Client: The target is the bacterial twitching motility protein PilT, possibly just one domain of it: MNIIDSSGWLEYFADGPHAPFFADAITKSNPDDIIVPTIIIYEVFKKILDEKNEDIALQVIAQLKRFHVVPFDEDIALAAAKISESYKIPMADSIIYATAKKYDAWIWTKDDDFKNLPKVKYCDTK

The starting binder is a nanobody, numbered sequentially along its chain: QVQLQQSGGGLVQAGGSLRLSCAASGRTSSIIATGWFRQAPGKEREFVGGINSIGGTITYADSVRGRFTISRDDAKATVYLQMNSLKPEDTAVYYCATWSGLGYYNSPESYGIWGQGTQVTVSS

Structure prediction before any mutation:
């Protein structure tokens, strides 16, 4: 199972220099094996809404909703709080990591906050 | 809810230039990316180049890099393909298309809405 974080989704949709790394994860997986935490929906929608417009943002969210969307529930909230305290990472990243642990998923990311954690596919931006 | 109308093309001598247009209508503000493809007789559609609205990235196939230029006029919802230094090998039907939101930008299978096609013929 795979979680692409917000940095990965934004790179993919913007056709950035590292888009192929994330495109491989998306296209080679069954849709049900791609986990989309609702915090990532928030982050991706807000970023595109701020930089472009609502029509593009809604189109991108429609693509994300083809995958397995996972809500931020109480179970994940308690796990994320412990993770945030232990690893000293931001709230959104701790929610993503807690969701990844719940589903035994790999995280695909450009974000340095994840690179030294277990089950992370880190995109070297060199 | 998006339609693509192509224009331009025709017959030109080797070394000449043409400009193709791809005018979008309908819900054009939702278009993430527009690609140009071409298909010569007996061959598969091949990627020529594309433009992304989110990142602003313009990408070209190696065979046309330095000779073709993609541009966009947002007011007209139109993407252009300026083709310079044309060669007989550039003879094909040229298509514009909008990216479906999934897959690779250089793969025709990743495009959902297609223009009708425009013939470009380059004589030697």
């Amino acid at each position: 199972m795979n979680i692409i974080d917000s940095s990965g989704w934004l790179e993919y949709f913007a056709d950035g220099p590292h888009a192929p790394f994330f495109a491989d994860a998306i296209t080679k997986s069954n849709p049900d094996d791609i986990i989309v935490p609702t915090i990532i929906i928030y982050e991706v929608f807000k970023k595109i809404l701020d930089e472009k417009n609502e029509d593009i943002a809604l189109q991108v969210i429609a693509q994300l909703k083809r995958f397995h969307v996972v809500p931020f529930d109480e179970d994940i909230a308690l796990a994320a709080a412990k993770i945030s305290e232990s690893y000293k990472i931001p709230m959104a990243d701790s929610i993503i990591y807690a969701t990844a642990k719940k589903y035994d998923a790999w995280i695909w990311t450009k974000d340095d906050d994840f690179k030294n954690l277990p089950k992370v596919k880190y995109c070297d931006t060199k | 809810q998006v339609q693509l109308q192509q224009s331009g093309g025709g017959l030109v001598q080797a070394g000449g230039s043409l400009r193709l247009s791809c005018a979008a209508s309908g819900r054009t503000s939702s278009i993430i990316a527009t690609g140009w493809f071409r298909q010569a007789p007996g061959k598969e559609r091949e990627f020529v180049g594309g433009i992304n609205s989110i990142g602003g990235t313009i990408t070209y196939a190696d065979s046309v890099r330095g000779r073709f230029t993609i541009s966009r006029d947002d007011a007209k919802a139109t993407v252009y393909l300026q083709m310079n230094s044309l060669k007989p090998e550039d003879t094909a039907v040229y298509y514009c298309a909008t990216w479906s939101g999934l897959g690779y930008y250089n793969s025709p299978e990743s495009y959902g809405i297609w223009g009708q096609g425009t013939q470009v013929t380059v004589s030697s």

Consultant: All structures and binding changes here come from a computational model assessing predicted interfaces, not from measurement.

Client: Is the target predicted to be bound less tightly with arginine in place of the binder's Tyr104? This CDR3 tyrosine rests on the target's Ala23 and Thr27 and hydrogen-bonds to Asp24.

Consultant: Yes, less tightly, by prediction, so the starting design remains our reference. Arginine forms a salt bridge with Asp24 but loses the ring's packing and approaches the target's similarly charged Lys28. Those costs probably outweigh the bridge.

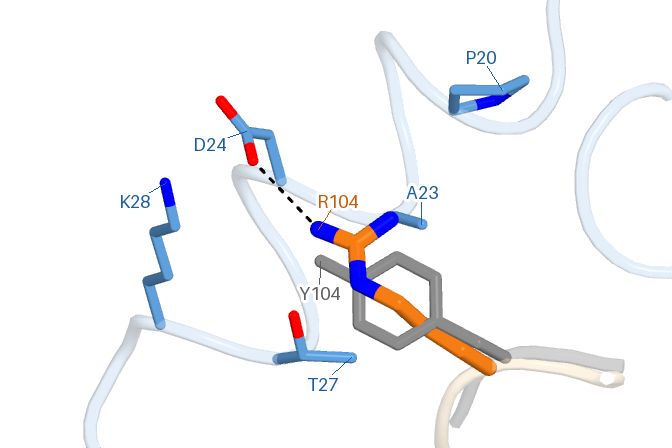
Arginine in place of Tyr104 near Asp24 and Lys28, with the old side chain gray, the new one orange and target residues blue. Only one of the repeated predictions is pictured each time, with dashes for its possible hydrogen bonds; the text goes by what most predictions agree on, which may be fewer bonds.

Client: Can you tell me whether predicted binding gets worse or better with arginine in place of Ile31, in CDR1? The isoleucine only grazes the target's Ile56.

Consultant: Much worse, most likely. The variant has no reliable predicted binding position, so no new contacts can be read. The isoleucine may help shape its loop, but its contacts don't explain the loss.

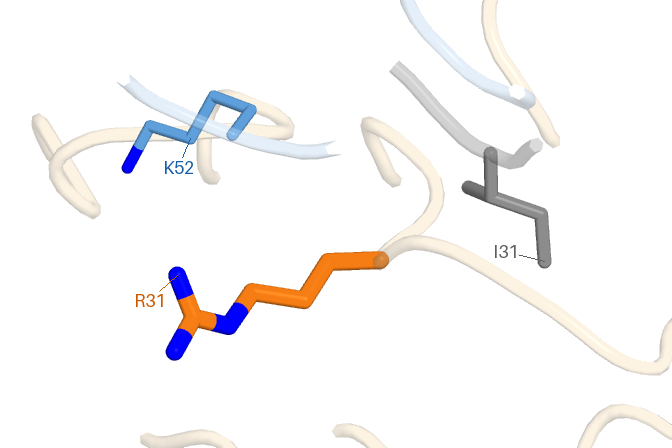
Arginine in place of Ile31, overlaid on the reference pose near the target's Lys52.

Client: Could glutamate in place of Ser30 weaken the modelled interaction? This CDR1 serine lies against the target's Asp55.

Consultant: Unlikely; it should stay similar, and the reference stands. Glutamate lies against the target's Gln59 instead, while the binder's Tyr104 adds packing on Asp24. The longer side chain seems simply to exchange neighbors.

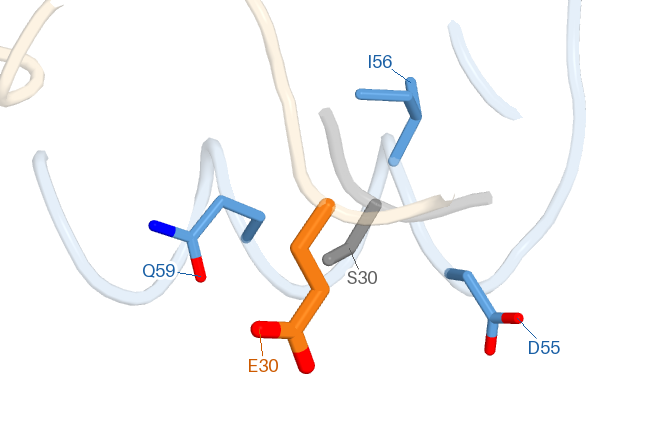
Glutamate in place of Ser30, with the target's Asp55, Ile56 and Gln59.

Client: Is isoleucine in place of Tyr105 likely to be harmful? That CDR3 tyrosine hydrogen-bonds to the backbone of the target's Phe13 and packs against Asp15.

Consultant: No, likely beneficial, and this variant becomes the reference. Isoleucine keeps the Asp15 contact but cannot make the hydrogen bond. A less bulky side chain may fit better here, though the contacts alone don't account for the gain.

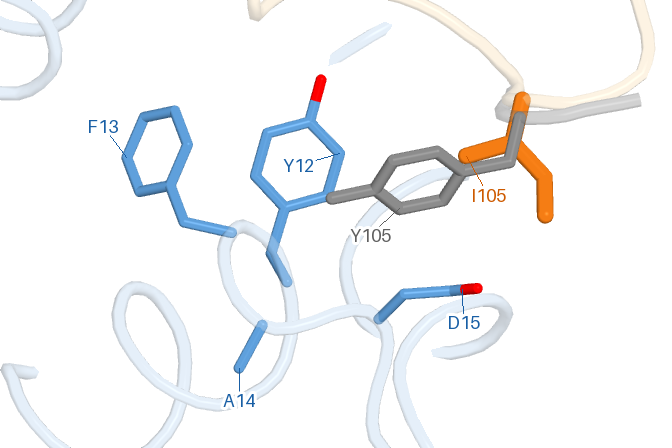
Isoleucine in place of Tyr105, beside the target's Phe13 and Asp15.

Client: Frankly, is proline in place of Leu102 bad news? This CDR3 leucine leans on the target's Gln63, Arg66 and Phe67.

Consultant: No, good news: predicted binding rises, and proline joins the reference. It only brushes the target's Tyr12, Ile26, Arg66 and Phe67, but the backbones of the binder's Ser100 and Gly101 now hydrogen-bond to Arg66. Proline restricts backbone rotation and may hold the loop in a suitable shape, outweighing a hydrogen bond lost between Tyr104 and the target's Thr27.

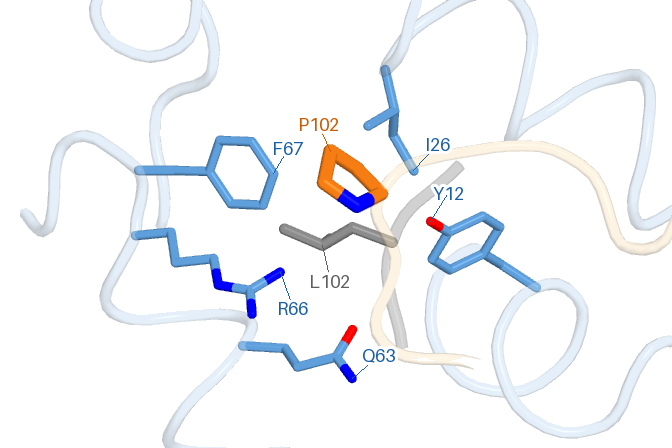
Proline in place of Leu102, with the target's Tyr12, Arg66 and Phe67.

Client: Is the target expected to be held less tightly with glycine in place of Tyr104? The tyrosine currently packs on the target's Ala23 and Asp24 and hydrogen-bonds to the latter.

Consultant: Yes, far less tightly, according to the model. Glycine just skims the target's Tyr12. In CDR1, Arg27 gains a salt bridge to the target's Asp55 as Ser29 loses its packing there. As with arginine, the likely cost is the missing ring, which covers the helix while its hydroxyl offers a hydrogen bond.

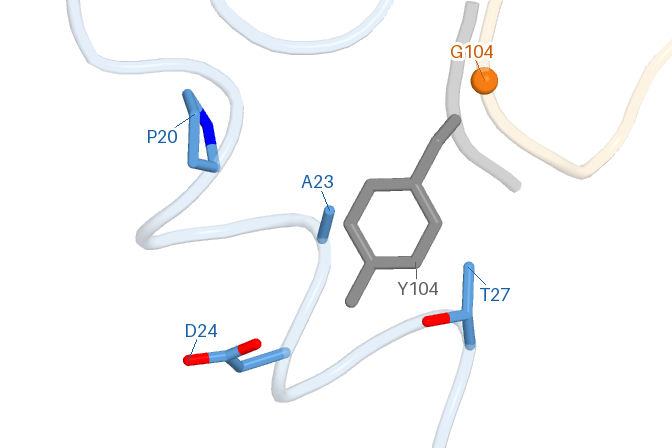
Glycine in place of Tyr104, facing the target's Ala23, Asp24 and Thr27.

Client: Does computed binding get worse or better with leucine in place of Ile54 and glutamate in place of Gly55? In CDR2, the isoleucine nestles against the target's Phe13, Ala14 and Ile56, and the glycine hardly reaches Ala14.

Consultant: Much worse, most likely. Leucine keeps those partners and makes a backbone hydrogen bond to the target's Lys52, while glutamate packs on Ala14. However, the binder's Thr57 loses its hydrogen bond to the backbone of Asp15, and Tyr104 its packing on Asp24. The loop may need glycine's flexibility, but either substitution could be responsible.

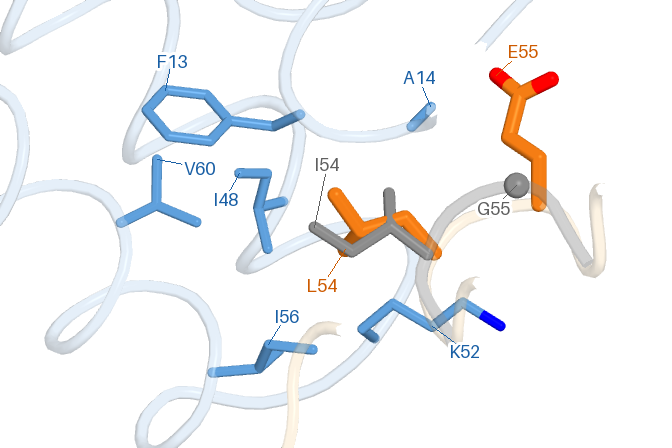
Leucine in place of Ile54 and glutamate in place of Gly55, near the target's Phe13, Ala14 and Ile56.

Client: Could glutamine in place of Asn52 weaken the predicted interaction? This CDR2 asparagine hydrogen-bonds to the backbone of the target's Phe13 and touches Ala14 and Asp15.

Consultant: Yes, it likely weakens it greatly. The model cannot place this variant with any certainty. Glutamine carries the same amide one carbon farther out, which may put it out of register with the target's backbone.

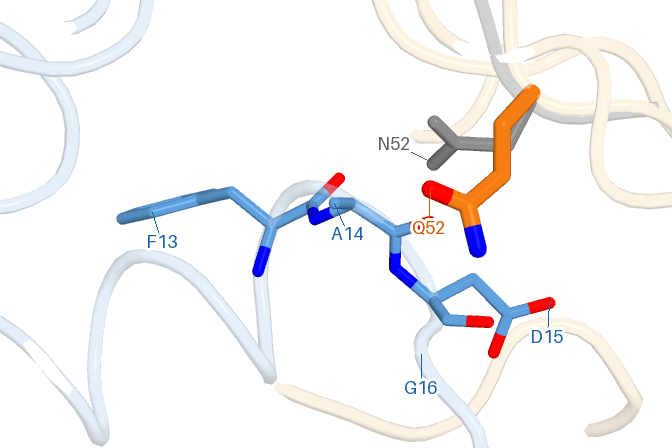
Glutamine in place of Asn52, overlaid on the reference pose by the target's Phe13, Ala14 and Asp15.

Client: Is it likely to be harmful to put valine in place of Ser30 and histidine in place of Ser53? The first touches the target's Asp55; the second, in CDR2, hydrogen-bonds through its backbone to the target's Lys52.

Consultant: Yes, likely harmful. Valine settles against the target's Gln59, and histidine keeps only a faint contact with Lys52. The lost hydrogen bond is a plausible cause, though the two substitutions can't be separated.

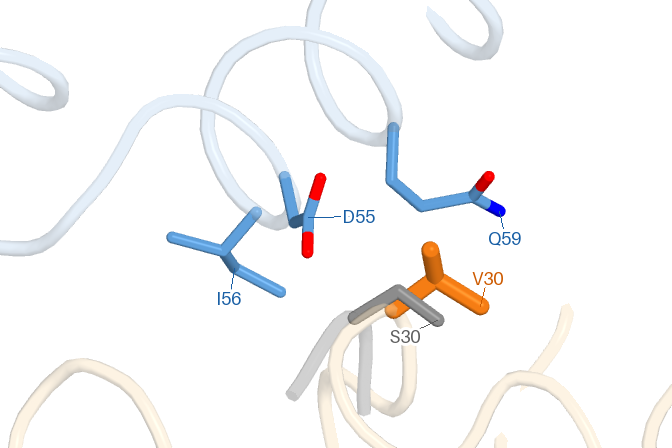
Valine in place of Ser30, with the target's Asp55, Ile56 and Gln59.

Client: Is it bad news to have glycine in place of Ser29 and glutamine in place of Ile105? The CDR1 serine touches and hydrogen-bonds to the target's Asp55, and the isoleucine rests on Asp15.

Consultant: No, good news: computed binding rises, and both enter the reference. Glutamine keeps the Asp15 contact and restores the hydrogen bond to the backbone of the target's Phe13. Glycine makes only glancing contacts, Ser30 now meets the target's Gln59, and the binder's Thr57 and Thr59 let go of Asp15. The restored bond may help, but this pair alone can't settle the credit.

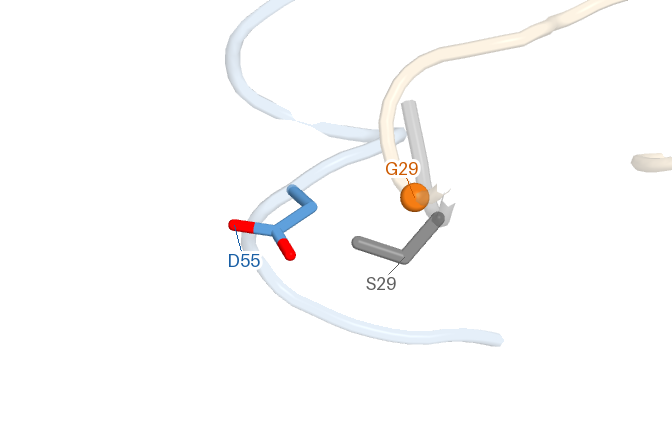
Glycine in place of Ser29, next to the target's Asp55.

Client: Is the target predicted to be bound less tightly with serine back in place of Gly29? The glycine just skirts the target's Asn53, Asp55 and Ile56.

Consultant: No, about equally tightly in the prediction, so glycine stays. Serine regains its hydrogen bond to Asp55, Ser30 shifts from Gln59 back to Asp55, and the binder's Trp99 picks up the target's Gln63. Since position 29 matters so little, Gln105 probably supplied the previous gain, perhaps by offering a hydrogen bond without tyrosine's bulk.

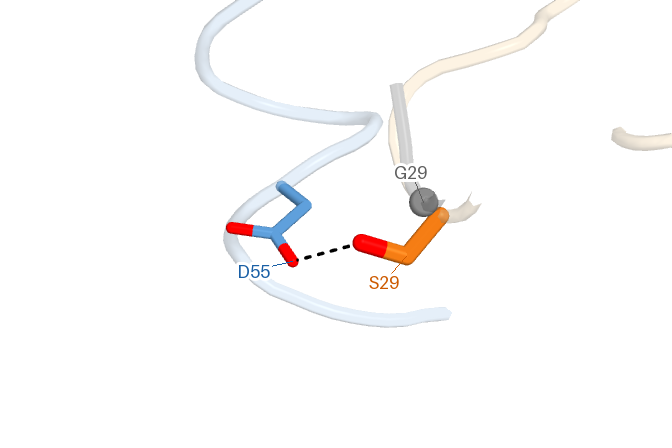
Serine in place of Gly29, next to the target's Asp55.

Client: Can you tell me which way predicted binding goes with serine in place of Gly29 plus glutamate in place of Gln105? The glycine hardly touches the target, while the glutamine bonds to its Phe13 backbone and lies against Asp15.

Consultant: Much worse, most likely, and no dependable pose emerges. Serine alone is neutral, which points to glutamate. It cannot donate a hydrogen bond as glutamine can, but neither can the tolerated isoleucine, so negative charge beside Asp15 is the likelier problem.

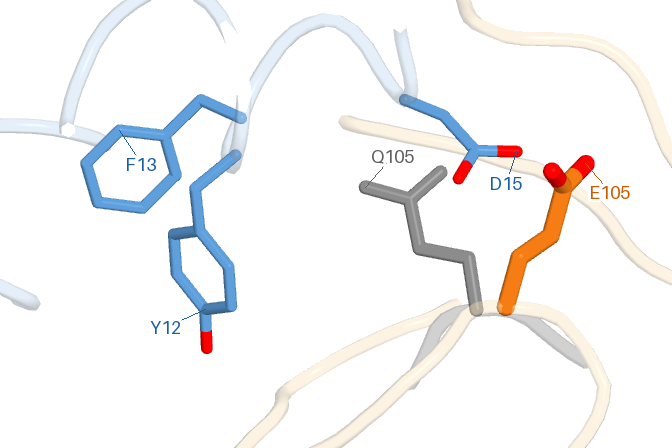
Glutamate in place of Gln105, overlaid on the reference pose near the target's Phe13 and Asp15.

Client: Could tryptophan in place of Asn52, with leucine in place of Pro102, weaken the modelled interaction? The asparagine bonds to the target's Phe13 backbone and touches Ala14 and Asp15; the proline sits lightly near Arg66 and Phe67.

Consultant: Yes, it likely weakens it. Tryptophan still touches Ala14 and Asp15 but loses the hydrogen bond. Leucine packs on Arg66 and Phe67, while the bonds from the binder's Ser100 and Gly101 to Arg66 disappear. A few contacts shift elsewhere, and the binder's Arg72 nears the target's positively charged Lys52. Undoing the proline probably contributes, leaving tryptophan's share unclear.

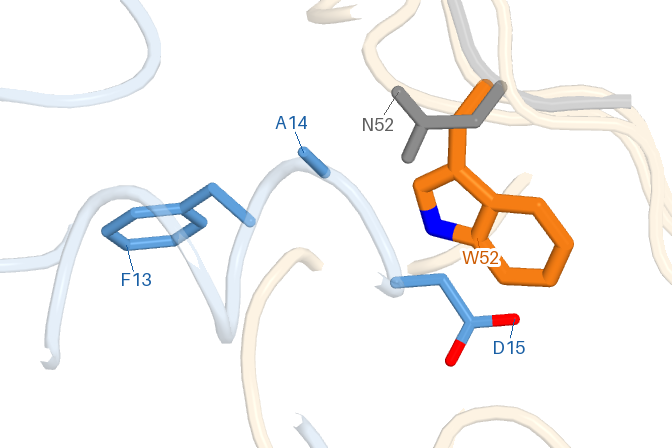
Tryptophan in place of Asn52, with the target's Phe13, Ala14 and Asp15.

Client: Is serine in place of that same Asn52, which bonds to the target's Phe13 backbone, likely to be harmful?

Consultant: No, likely neutral, and the reference keeps asparagine. Serine preserves the bond and the Ala14 contact. It leaves the target's Asp15, but the binder's Thr57 and Thr59 engage that residue, and Ile54 reaches the target's Ile48. A short hydrogen-bond donor seems to be what suits position 52.

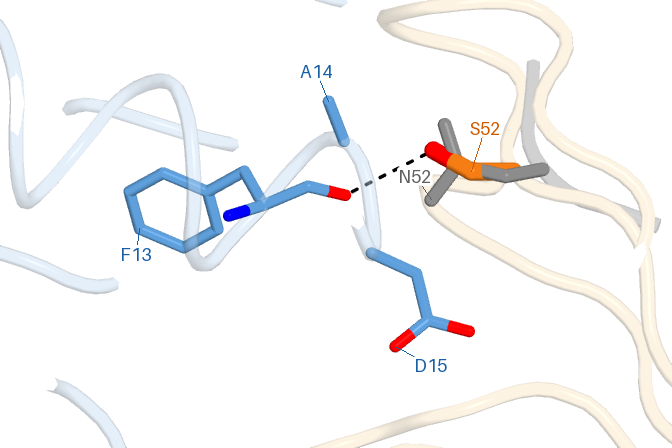
Serine in place of Asn52, with the target's Phe13, Ala14 and Asp15.

Client: Honestly, are arginine in place of Ser30 and valine in place of Gly103 bad news? The serine touches the target's Gln59, and the CDR3 glycine makes a backbone hydrogen bond to the target's Tyr12.

Consultant: Yes, predicted binding suffers badly. Arginine spans Asp55 and Gln59. Valine keeps the Tyr12 bond and Pro102 adds another, but the binder's Gly101 loses its bond to the target's Arg66. A branched side chain may distort this loop, although arginine can't be ruled out.

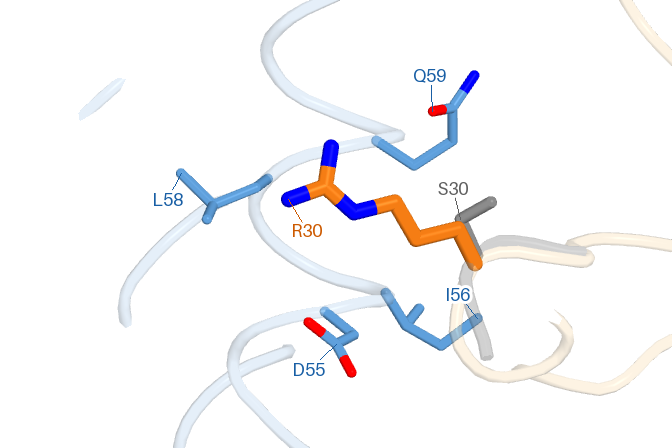
Arginine in place of Ser30, near the target's Asp55 and Gln59.

Client: Is the target expected to be bound less tightly with aspartate in place of Gly29 and glycine in place of Ser30? Gly29 is only loosely in touch with the target around Asp55, and Ser30 rests on Gln59.

Consultant: No, the model predicts about equally tight binding, so the reference holds. Aspartate lies against Asp55 despite their like charges, Gly30 makes only slight contacts, and Trp99 gains the target's Gln63. This stretch of CDR1 appears forgiving, perhaps because water screens the charges.

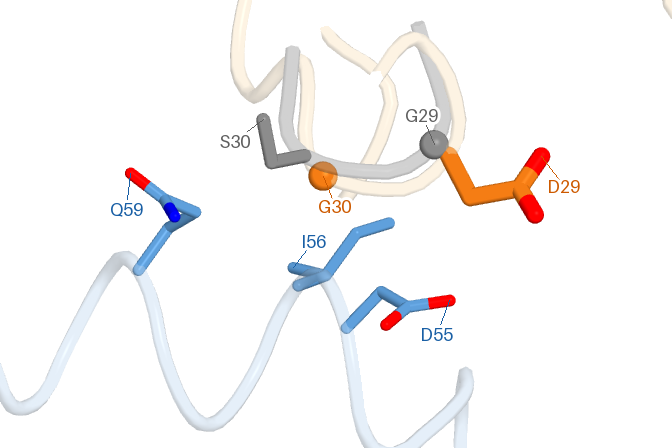
Aspartate in place of Gly29 and glycine in place of Ser30, with the target's Asp55, Ile56 and Gln59.

Client: Does computed binding get worse or better with tyrosine in place of Ser53, whose backbone hydrogen-bonds to the target's Lys52?

Consultant: Most likely neither, and serine stays. Tyrosine keeps that bond and adds no contact. What counts here is probably the backbone's position, which this variant preserves and the histidine-containing one may have disturbed.

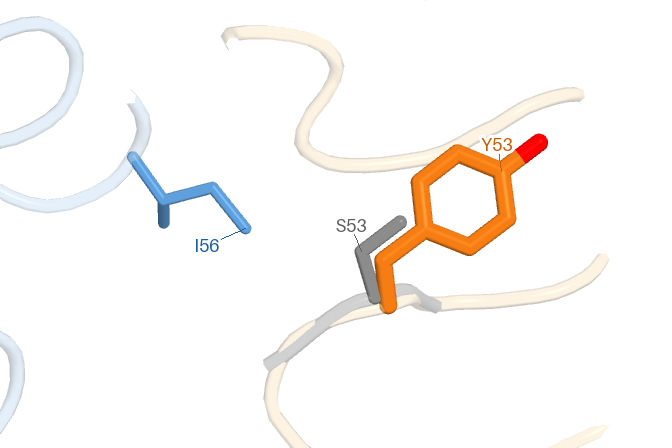
Tyrosine in place of Ser53, near the target's Ile56.

Client: Could phenylalanine in place of Gly103 weaken the predicted interaction? The glycine's contact is its backbone bond to the target's Tyr12.

Consultant: Yes, it likely weakens it a great deal. The ring packs on the target's Thr27, and the Tyr12 bond passes from position 103 to Pro102. The loop seems to shift to accommodate a side chain. Together with the valine-containing variant, this suggests it needs glycine's small size or backbone freedom.

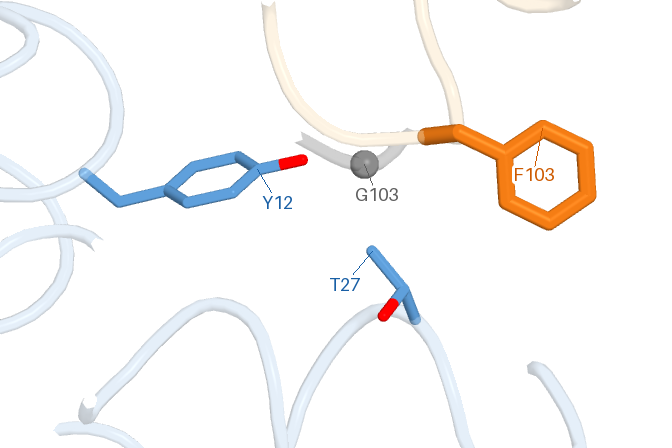
Phenylalanine in place of Gly103, with the target's Tyr12 and Thr27.

Client: Which design comes out best overall?

Consultant: The one with glycine in place of Ser29, proline in place of Leu102 and glutamine in place of Tyr105. It is predicted to bind far better than the start, with a confidently modelled interface.

Its sequence is: QVQLQQSGGGLVQAGGSLRLSCAASGRTGSIIATGWFRQAPGKEREFVGGINSIGGTITYADSVRGRFTISRDDAKATVYLQMNSLKPEDTAVYYCATWSGPGYQNSPESYGIWGQGTQVTVSS

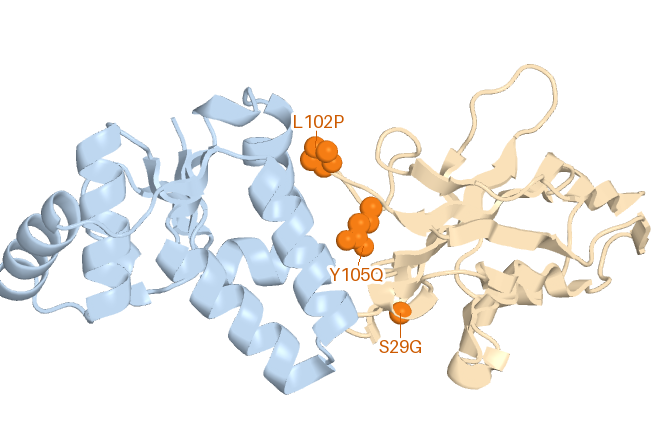
The final complex, with the target pale blue, the binder pale orange and side chains that differ from the start as orange spheres.

Client: So what does this target want from a binder?

Consultant: The predictions favor CDR3 and CDR2 closing around the target's stretch from Tyr12 to Asp15. In CDR3, they favor proline at 102 and glycine at 103, apparently shaping the backbone to bond with the target's Arg66 and Tyr12. Position 104 does best with tyrosine, covering the helix around Ala23 and bonding to Asp24. The target's Phe13 backbone suits uncharged hydrogen-bond donors: glutamine at 105, and a short asparagine or serine at 52.

Hydrophobic packing comes from the binder's Trp99 on Tyr12 and Phe13, Ile54 on Phe13, Ala14 and Ile56, and Ile32 on Gln59 and Val60, though none of these three is tested alone. Positions 29, 30 and 53 tolerate some variety without predicted gain.

The predictions argue against negative charge at 105, bulk at 103, losing the ring at 104, glutamine at 52, arginine at 31, and leucine at 54 paired with glutamate at 55.